The target is ECERIFERUM 1-like from Olea europaea subsp. europaea.

Target sequence: MTIFSTNSTLSLASKVRIESMQTVVPIKPTDPINSGRISVSPQNLDSSILGRRFHVILCYNKASDEDSGWLMAGWIKESLSIALCELPILAGRLRVQDSEDGDRDLQIILNDSGVRLVEARVEMKLADFLDLEEKKEAKGEVVFWEDVLEQNQLQFSPLFYVQVTNFSCGGYSIGISCSLLLADPFALTGFLKRWANEHNSLLSKLDAPKTPLCYLPKLRNLGSSKALLRS

Starting binder: MVEYEVDIDEDEKRVTIRRTDGDDVREFEYPLSPTVFEQIDDDDELDDDEREEAMERLFQALLPPFPDDPKLFVKPRR

Predicted structure:
Amino acid sequence: MTIFSTNSTLSLASKVRIESMQTVVPIKPTDPINSGRISVSPQNLDSSILGRRFHVILCYNKASDEDSGWLMAGWIKESLSIALCELPILAGRLRVQDSEDGDRDLQIILNDSGVRLVEARVEMKLADFLDLEEKKEAKGEVVFWEDVLEQNQLQFSPLFYVQVTNFSCGGYSIGISCSLLLADPFALTGFLKRWANEHNSLLSKLDAPKTPLCYLPKLRNLGSSKALLRS
Amino acid sequence: MVEYEVDIDEDEKRVTIRRTDGDDVREFEYPLSPTVFEQIDDDDELDDDEREEAMERLFQALLPPFPDDPKLFVKPRR
Repeated sequence: MTIFSTNSTLSLASKVRIESMQTVVPIKPTDPINSGRISVSPQNLDSSILGRRFHVILCYNKASDEDSGWLMAGWIKESLSIALCELPILAGRLRVQDSEDGDRDLQIILNDSGVRLVEARVEMKLADFLDLEEKKEAKGEVVFWEDVLEQNQLQFSPLFYVQVTNFSCGGYSIGISCSLLLADPFALTGFLKRWANEHNSLLSKLDAPKTPLCYLPKLRNLGSSKALLRS
Repeated sequence: MVEYEVDIDEDEKRVTIRRTDGDDVREFEYPLSPTVFEQIDDDDELDDDEREEAMERLFQALLPPFPDDPKLFVKPRR
């Protein structure tokens, strides 16, 4: 039996194995006529707004013996599909449209193209992962995303990614990468609340008596990048 | 040694974040609104580490639990 931690601080990238990549669409299709487009500020097309995003990593211990990683990922996918009906912009795609003046108009097309869902595995304990000293780079390996600026493909790029990572102890993480074009962190918390409620309902818990709140979708049509003032 | 407490008042639409560092107690108040994280990120009375910690603690306080006690890292990307 090896002594703790010293061999777990090596490159995490070589230890994380992606096992699948899927697309999760809203379970109920968005009406194509009403799917529309949401403009972001057409006059603020610098590269910083296109690269602005935030990451969230949620880590969970194993809940029960029946809570295998791949079975849990299946329930996570199904609940995500239901929750996306309340915030379909997450399943949309980036569209860049040039104007006659040479300006670029950024839009998000609500076309139900879906959220990227990655399932991964890492051969380490969750507790050892949480104790890593090099937090930024190592913990970035549990958040999958593609940088639209590095991919040379701005058109129809996904802006929301989810990675479910299974740890050797049976714990798991849900890594989320969200473009600030789609949502701010406050809006994401509202979505996560809805997603958690749907997840619990699928696990045979009766749904909560609370009515879901959809009060945040209108706030997602952001025309400027206010967050760029400080870094 | 540094502790952050988050109080969310749904009725008054107010978020209070209390930072305790030994005898030094500071409070920061923000509206409970869609722009709360941007307001924390723009708060010049906080340094970069304090902004990050405040945002992470608020995000965690706003999350419902999944079927276990989550351990949360919020990592804003600029």

All structures and effects described here come from computer prediction, and none has been checked by experiment.

## Mutant 1: position 65

P65I is predicted to impair binding. Binder P65 sits in the loop ahead of the C-terminal strand and only grazes target A196 and N200. With isoleucine there, the binder cannot be placed reliably. So little contact is at stake that the proline probably matters more for restraining the loop.

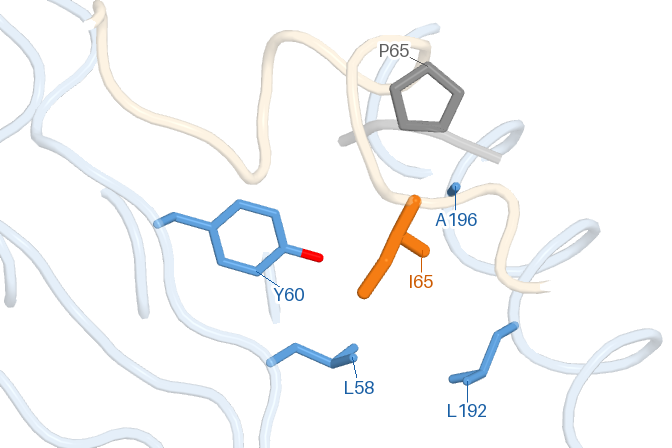
P65I overlaid on the parent pose near target L58, Y60, L192 and A196, with the old side chain gray, the new one orange and target residues blue. In every panel, a dashed line is a polar contact in that particular model; the text follows the consensus of the predictions, so the two can differ.

## Mutant 2: positions 36 and 42

V36A+D42S leaves the ranking essentially unchanged. Both mutations fall in the binder's first helix. Alanine gives up the light contact V36 makes with target F186, and neither aspartate nor serine at 42 engages the target consistently. The binder moves somewhat and its D41 finds a salt bridge to target R52, with no net benefit. The parent sequence is kept.

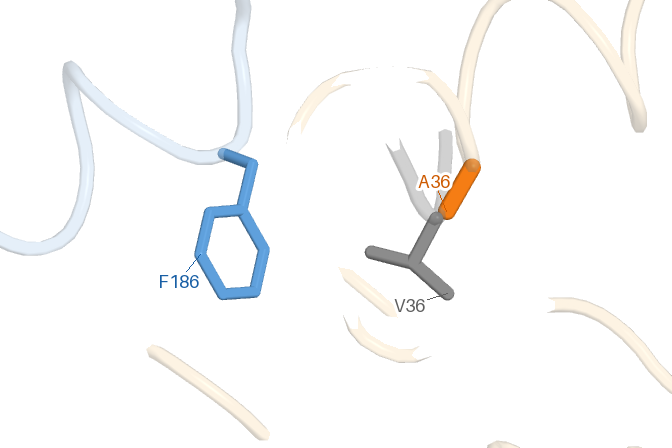
V36A beside target F186.

## Mutant 3: positions 44 and 64

The calculation disfavors D44F+P64I. Binder D44 is a loop residue with no persistent target contact, while P64, in a later loop, rests against target K193. The mutant has no dependable bound arrangement. Exposing a phenyl ring and loosening a proline-rich loop could each be costly, and this pair cannot separate the two.

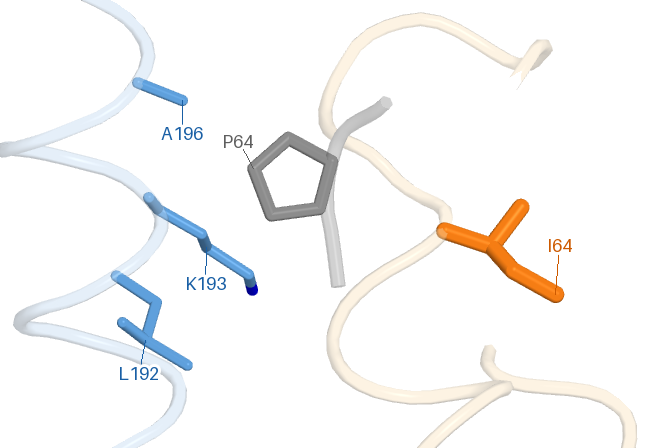
P64I overlaid on the parent pose near target L192, K193 and A196.

## Mutant 4: position 44

D44N is computed to be neutral. The binder settles a little differently, but asparagine stays clear of the target just as aspartate does. The charge at 44 seems dispensable in this pose, although such a conservative change says little about the phenylalanine tried before. The mutation is not retained.

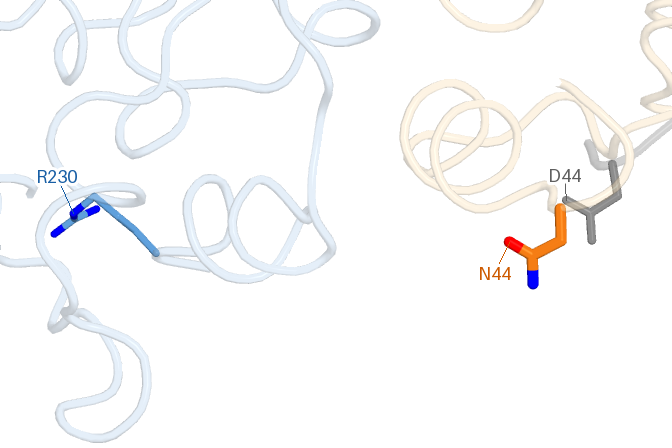
D44N with target R230.

## Mutant 5: positions 59 and 62

F59Y+L62V is expected to be a weaker binder. In the parent, F59 of the binder's second helix lies against target V56, P185, T189 and L192, and L62 covers target F186 and T189. The mutant yields no trustworthy complex. Tyrosine would push a hydroxyl into a largely nonpolar patch, while valine is shorter than leucine and less suited to a helix. Either or both could be responsible.

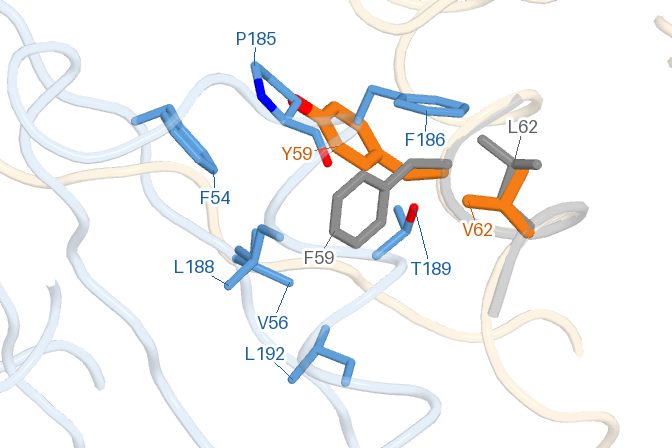
F59Y+L62V overlaid on the parent pose among target F54, V56, P185, F186, L188, T189 and L192.

## Mutant 6: position 33

S33P ranks lower than the parent sequence. Binder S33 only brushes target F186, yet with proline the docking becomes uncertain. Its loop neighbors L32 and P34 both lean on that same target ring, so a second consecutive proline may distort the backbone that presents them.

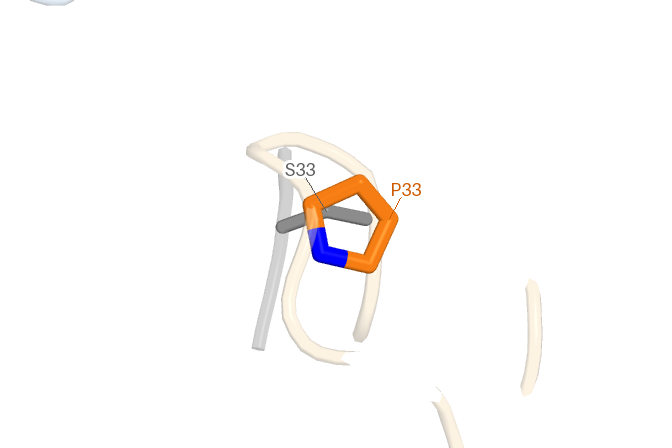
S33P overlaid on the parent pose, with no target residue near enough to draw.

## Mutant 7: positions 32 and 38

L32F+E38D makes no appreciable difference to predicted binding. Phenylalanine in the binder loop meets target F186 as leucine does, suggesting that either large hydrophobe will serve. In the first helix, the shorter D38 loses the contact E38 has with target K226, while a small repositioning brings binder P67 against target N200. Neither mutation is carried forward.

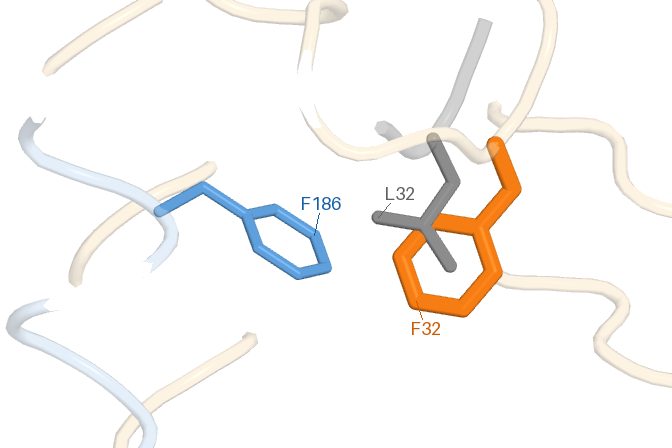
L32F against target F186.

## Mutant 8: position 75

K75Y ranks about level with the parent sequence. Binder K75, on the C-terminal strand, skims target H55 and K136. Tyrosine makes fuller contact, with target K136 and G140, as the binder adjusts its position. That extra contact brings no computed gain here, so the lysine stays.

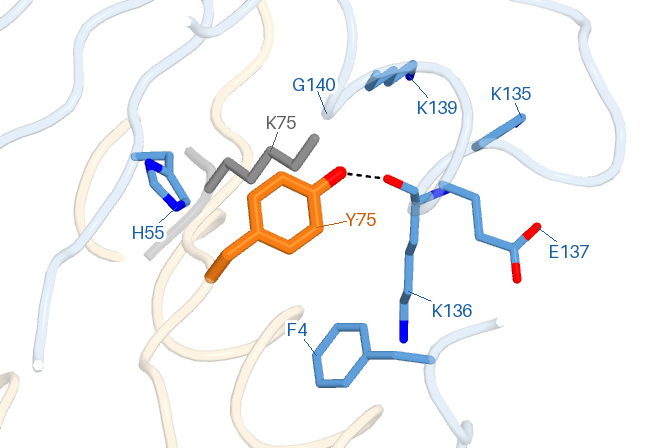
K75Y near target H55, K136, K139 and G140, with the old binder overlaid on the new pose.

## Mutant 9: position 70

P70V is predicted to improve binding greatly, and this mutant becomes the parent sequence. Binder P70, at the start of the C-terminal strand, makes only glancing contact with target C59. Valine sits against target Y60, and the binder adopts a different pose.

In this arrangement the binder's tail runs antiparallel to a target strand. Backbone hydrogen bonds join binder K71 to target C59, F73 to I57, K75 to H55 and R77 to R53. Proline has no amide hydrogen and fits poorly in a regular sheet, whereas β-branched valine favors one. The gain therefore probably reflects better pairing of the whole strand as well as the new side-chain contact.

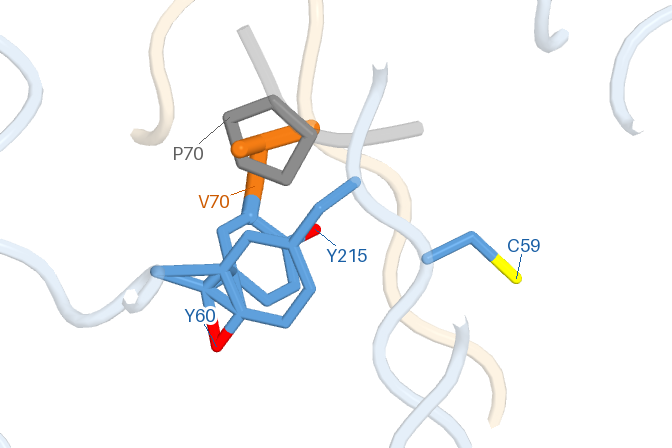
P70V beside target C59, Y60 and Y215.

## Mutant 10: positions 68 and 71

D68R+K71S is computed to be strongly unfavorable. In the binder loop, D68 has a marginal contact with target S225, and arginine lies against target N61 instead. The more telling change is in the strand. Binder K71 pairs with target C59 and touches L130, but S71 pairs with target I57 and hydrogen-bonds to K139.

The strand has thus slipped by two residues. Binder V70 takes the place of L72 on target L58, and binder F73 moves to target H55, losing its backbone bond to I57 and its contact with L130. The altered register likely explains the penalty, though neither mutation can be singled out.

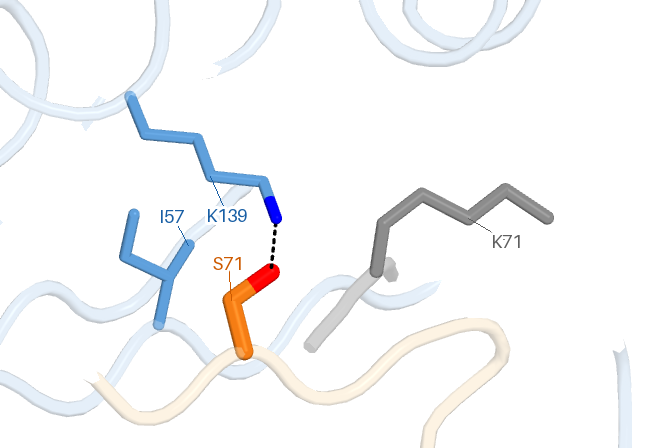
K71S near target I57 and K139, with the old binder overlaid on the new pose.

## Mutant 11: positions 62 and 77

L62N+R77E ranks far lower than the parent sequence. Binder L62 now covers target P185, F186 and T189, and its backbone hydrogen-bonds to target K193. Binder R77, just past the strand, pairs with the backbone of target R53 and lies along R53, H55 and W145. No credible pose emerges for the mutant. A polar amide is a poor match for the surface under L62, but the charge reversal at 77 cannot be excluded on this evidence.

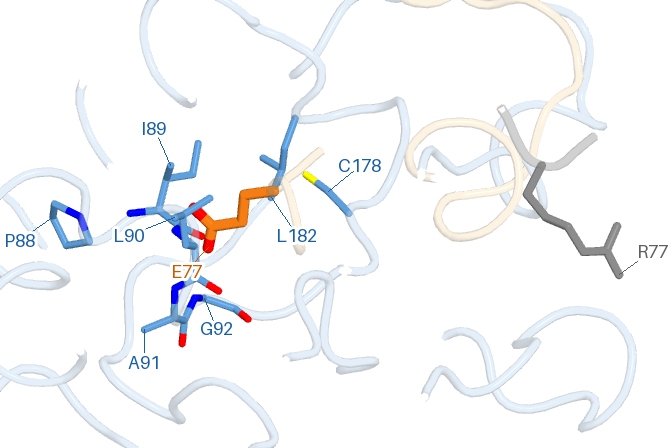
R77E overlaid on the parent pose, with target P88, I89, L90, C178 and L182 among the residues drawn.

## Mutant 12: positions 42 and 68

D42E+D68G is expected to be a much weaker binder. In the current pose, binder D42 forms a salt bridge with target R52, which glutamate fails to keep despite its equal charge. G68 trades the faint contact with target S225 for one with Y60.

Binder P34, V36 and F37 leave target D184, P185 and F54, respectively. Contacts of the starting design return, with binder F37 on target F186, L63 on L192 and F66 on Y60. The lost bridge, a more flexible loop, or both may let the binder drift back toward its earlier arrangement.

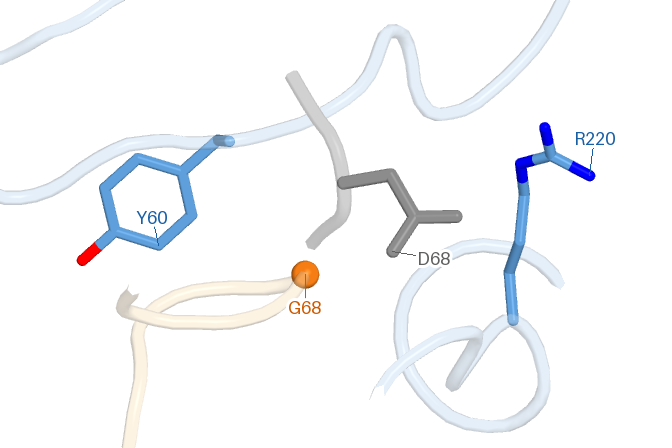
D68G near target Y60 and R220, with the old binder overlaid on the new pose.

## Mutant 13: position 72

L72I is disfavored by the calculation. Either side chain at this binder strand position contacts target L58. With isoleucine, however, the binder is displaced and its P64 leaves target K193, while binder D41 reaches target R52 and D69 hydrogen-bonds to target N61. These exchanges do not clearly explain the decline, but branching closer to the backbone may fit this site less well.

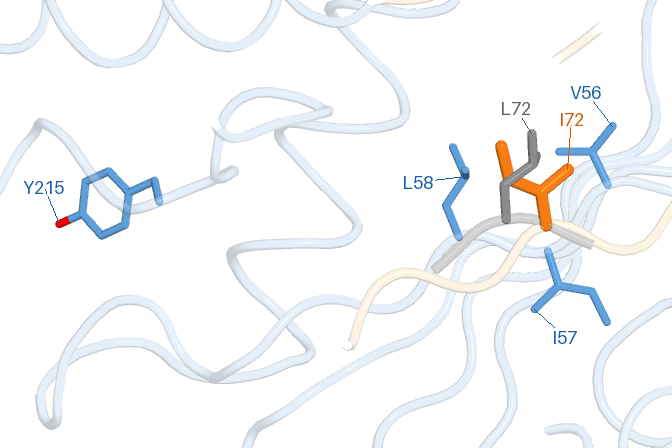
L72I among target V56, I57, L58 and Y215.

## Mutant 14: positions 75 and 77

K75Y+R77E is computed to be favorable and becomes the new parent sequence. Binder Y75 keeps the backbone pairing with target H55 and adds side-chain contact with H55, I57 and K139. Binder E77 preserves the arginine's backbone bond and contacts with target R53, H55 and W145, and gains a hydrogen bond to H55. A small adjustment also brings binder P64 onto target Y215 and V74 onto target V56.

Removing two positive charges near target R53 and K139 plausibly helps, as may the broad tyrosine ring. Neither mutation is tested alone in this pose, and the neutral K75Y of mutant 8 precedes P70V, so the credit belongs to the pair. Since E77 is accommodated here, L62N becomes the likelier source of the loss in mutant 11.

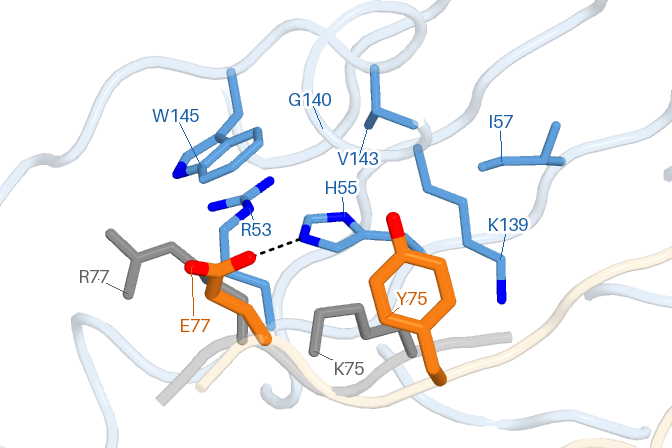
K75Y+R77E with target R53, H55, I57, K139 and W145.

## Mutant 15: position 76

P76F is predicted to impair binding severely. Binder P76, at the end of the strand, lightly touches target R53 and F54. Phenylalanine reaches target F54 and L180, and binder L62 regains its backbone bond to target K193. However, contacts are lost along the tail, between binder D69 and target N61, V74 and V56, and E77 and R53. The bulky ring seems to find its own niche at the expense of the seating of the strand.

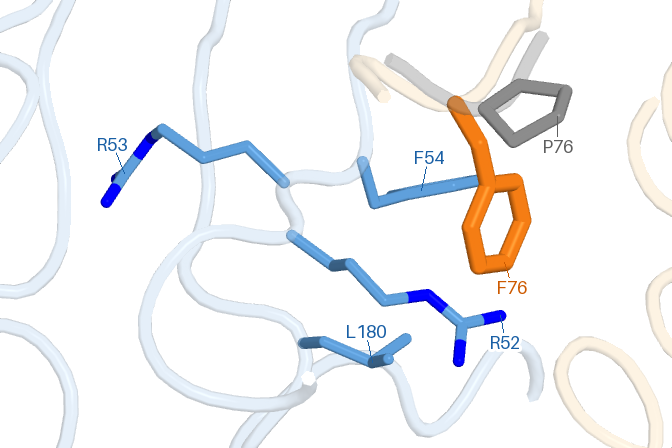
P76F near target R52, R53, F54 and L180.

## The resulting binder

The best design is mutant 14, which carries P70V+K75Y+R77E. It ranks far higher than the starting binder, and its interface is predicted with confidence.

Final sequence: MVEYEVDIDEDEKRVTIRRTDGDDVREFEYPLSPTVFEQIDDDDELDDDEREEAMERLFQALLPPFPDDVKLFVYPER

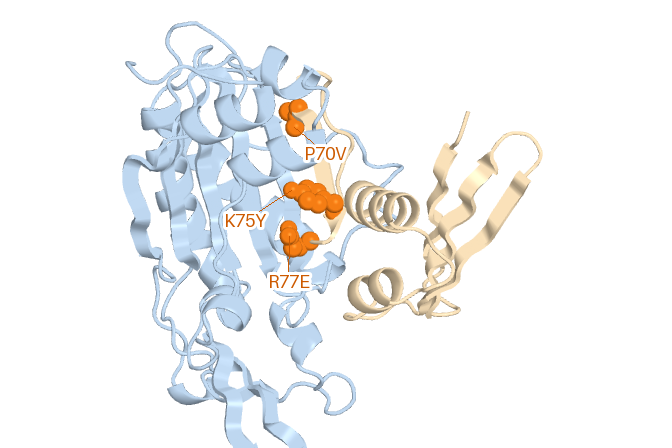
The final complex, with the target pale blue, the binder pale orange and the side chains that differ from the start as orange spheres.

The predictions favor a binder that pairs, in register, with the target backbone from R53 to N61. On the binder strand they prefer valine to proline at 70, against target Y60, and leucine to isoleucine at 72, against target L58. F73 lies over target I57, L130 and K139, and tyrosine at 75 together with glutamate at 77 suits the surface around target H55.

Beside the strand, the modelled interface relies on nonpolar side chains. Binder F59 and L62 cover the target helix bearing P185, F186, T189 and L192, with L32, V36 and F37 extending the cover at its P185 and F186 end. Acidic residues meet the basic rim, with binder D41 and D42 at target R52, and D49 and E52 at target K136.

The calculations argue against proline at binder position 33, isoleucine at 65 and phenylalanine at 76. Paired mutations also counsel caution over more polar or shorter side chains at 59 and 62, and over replacing D42, P64, D68 or K71. Above all, they favor keeping the strand properly seated over enlarging any one contact.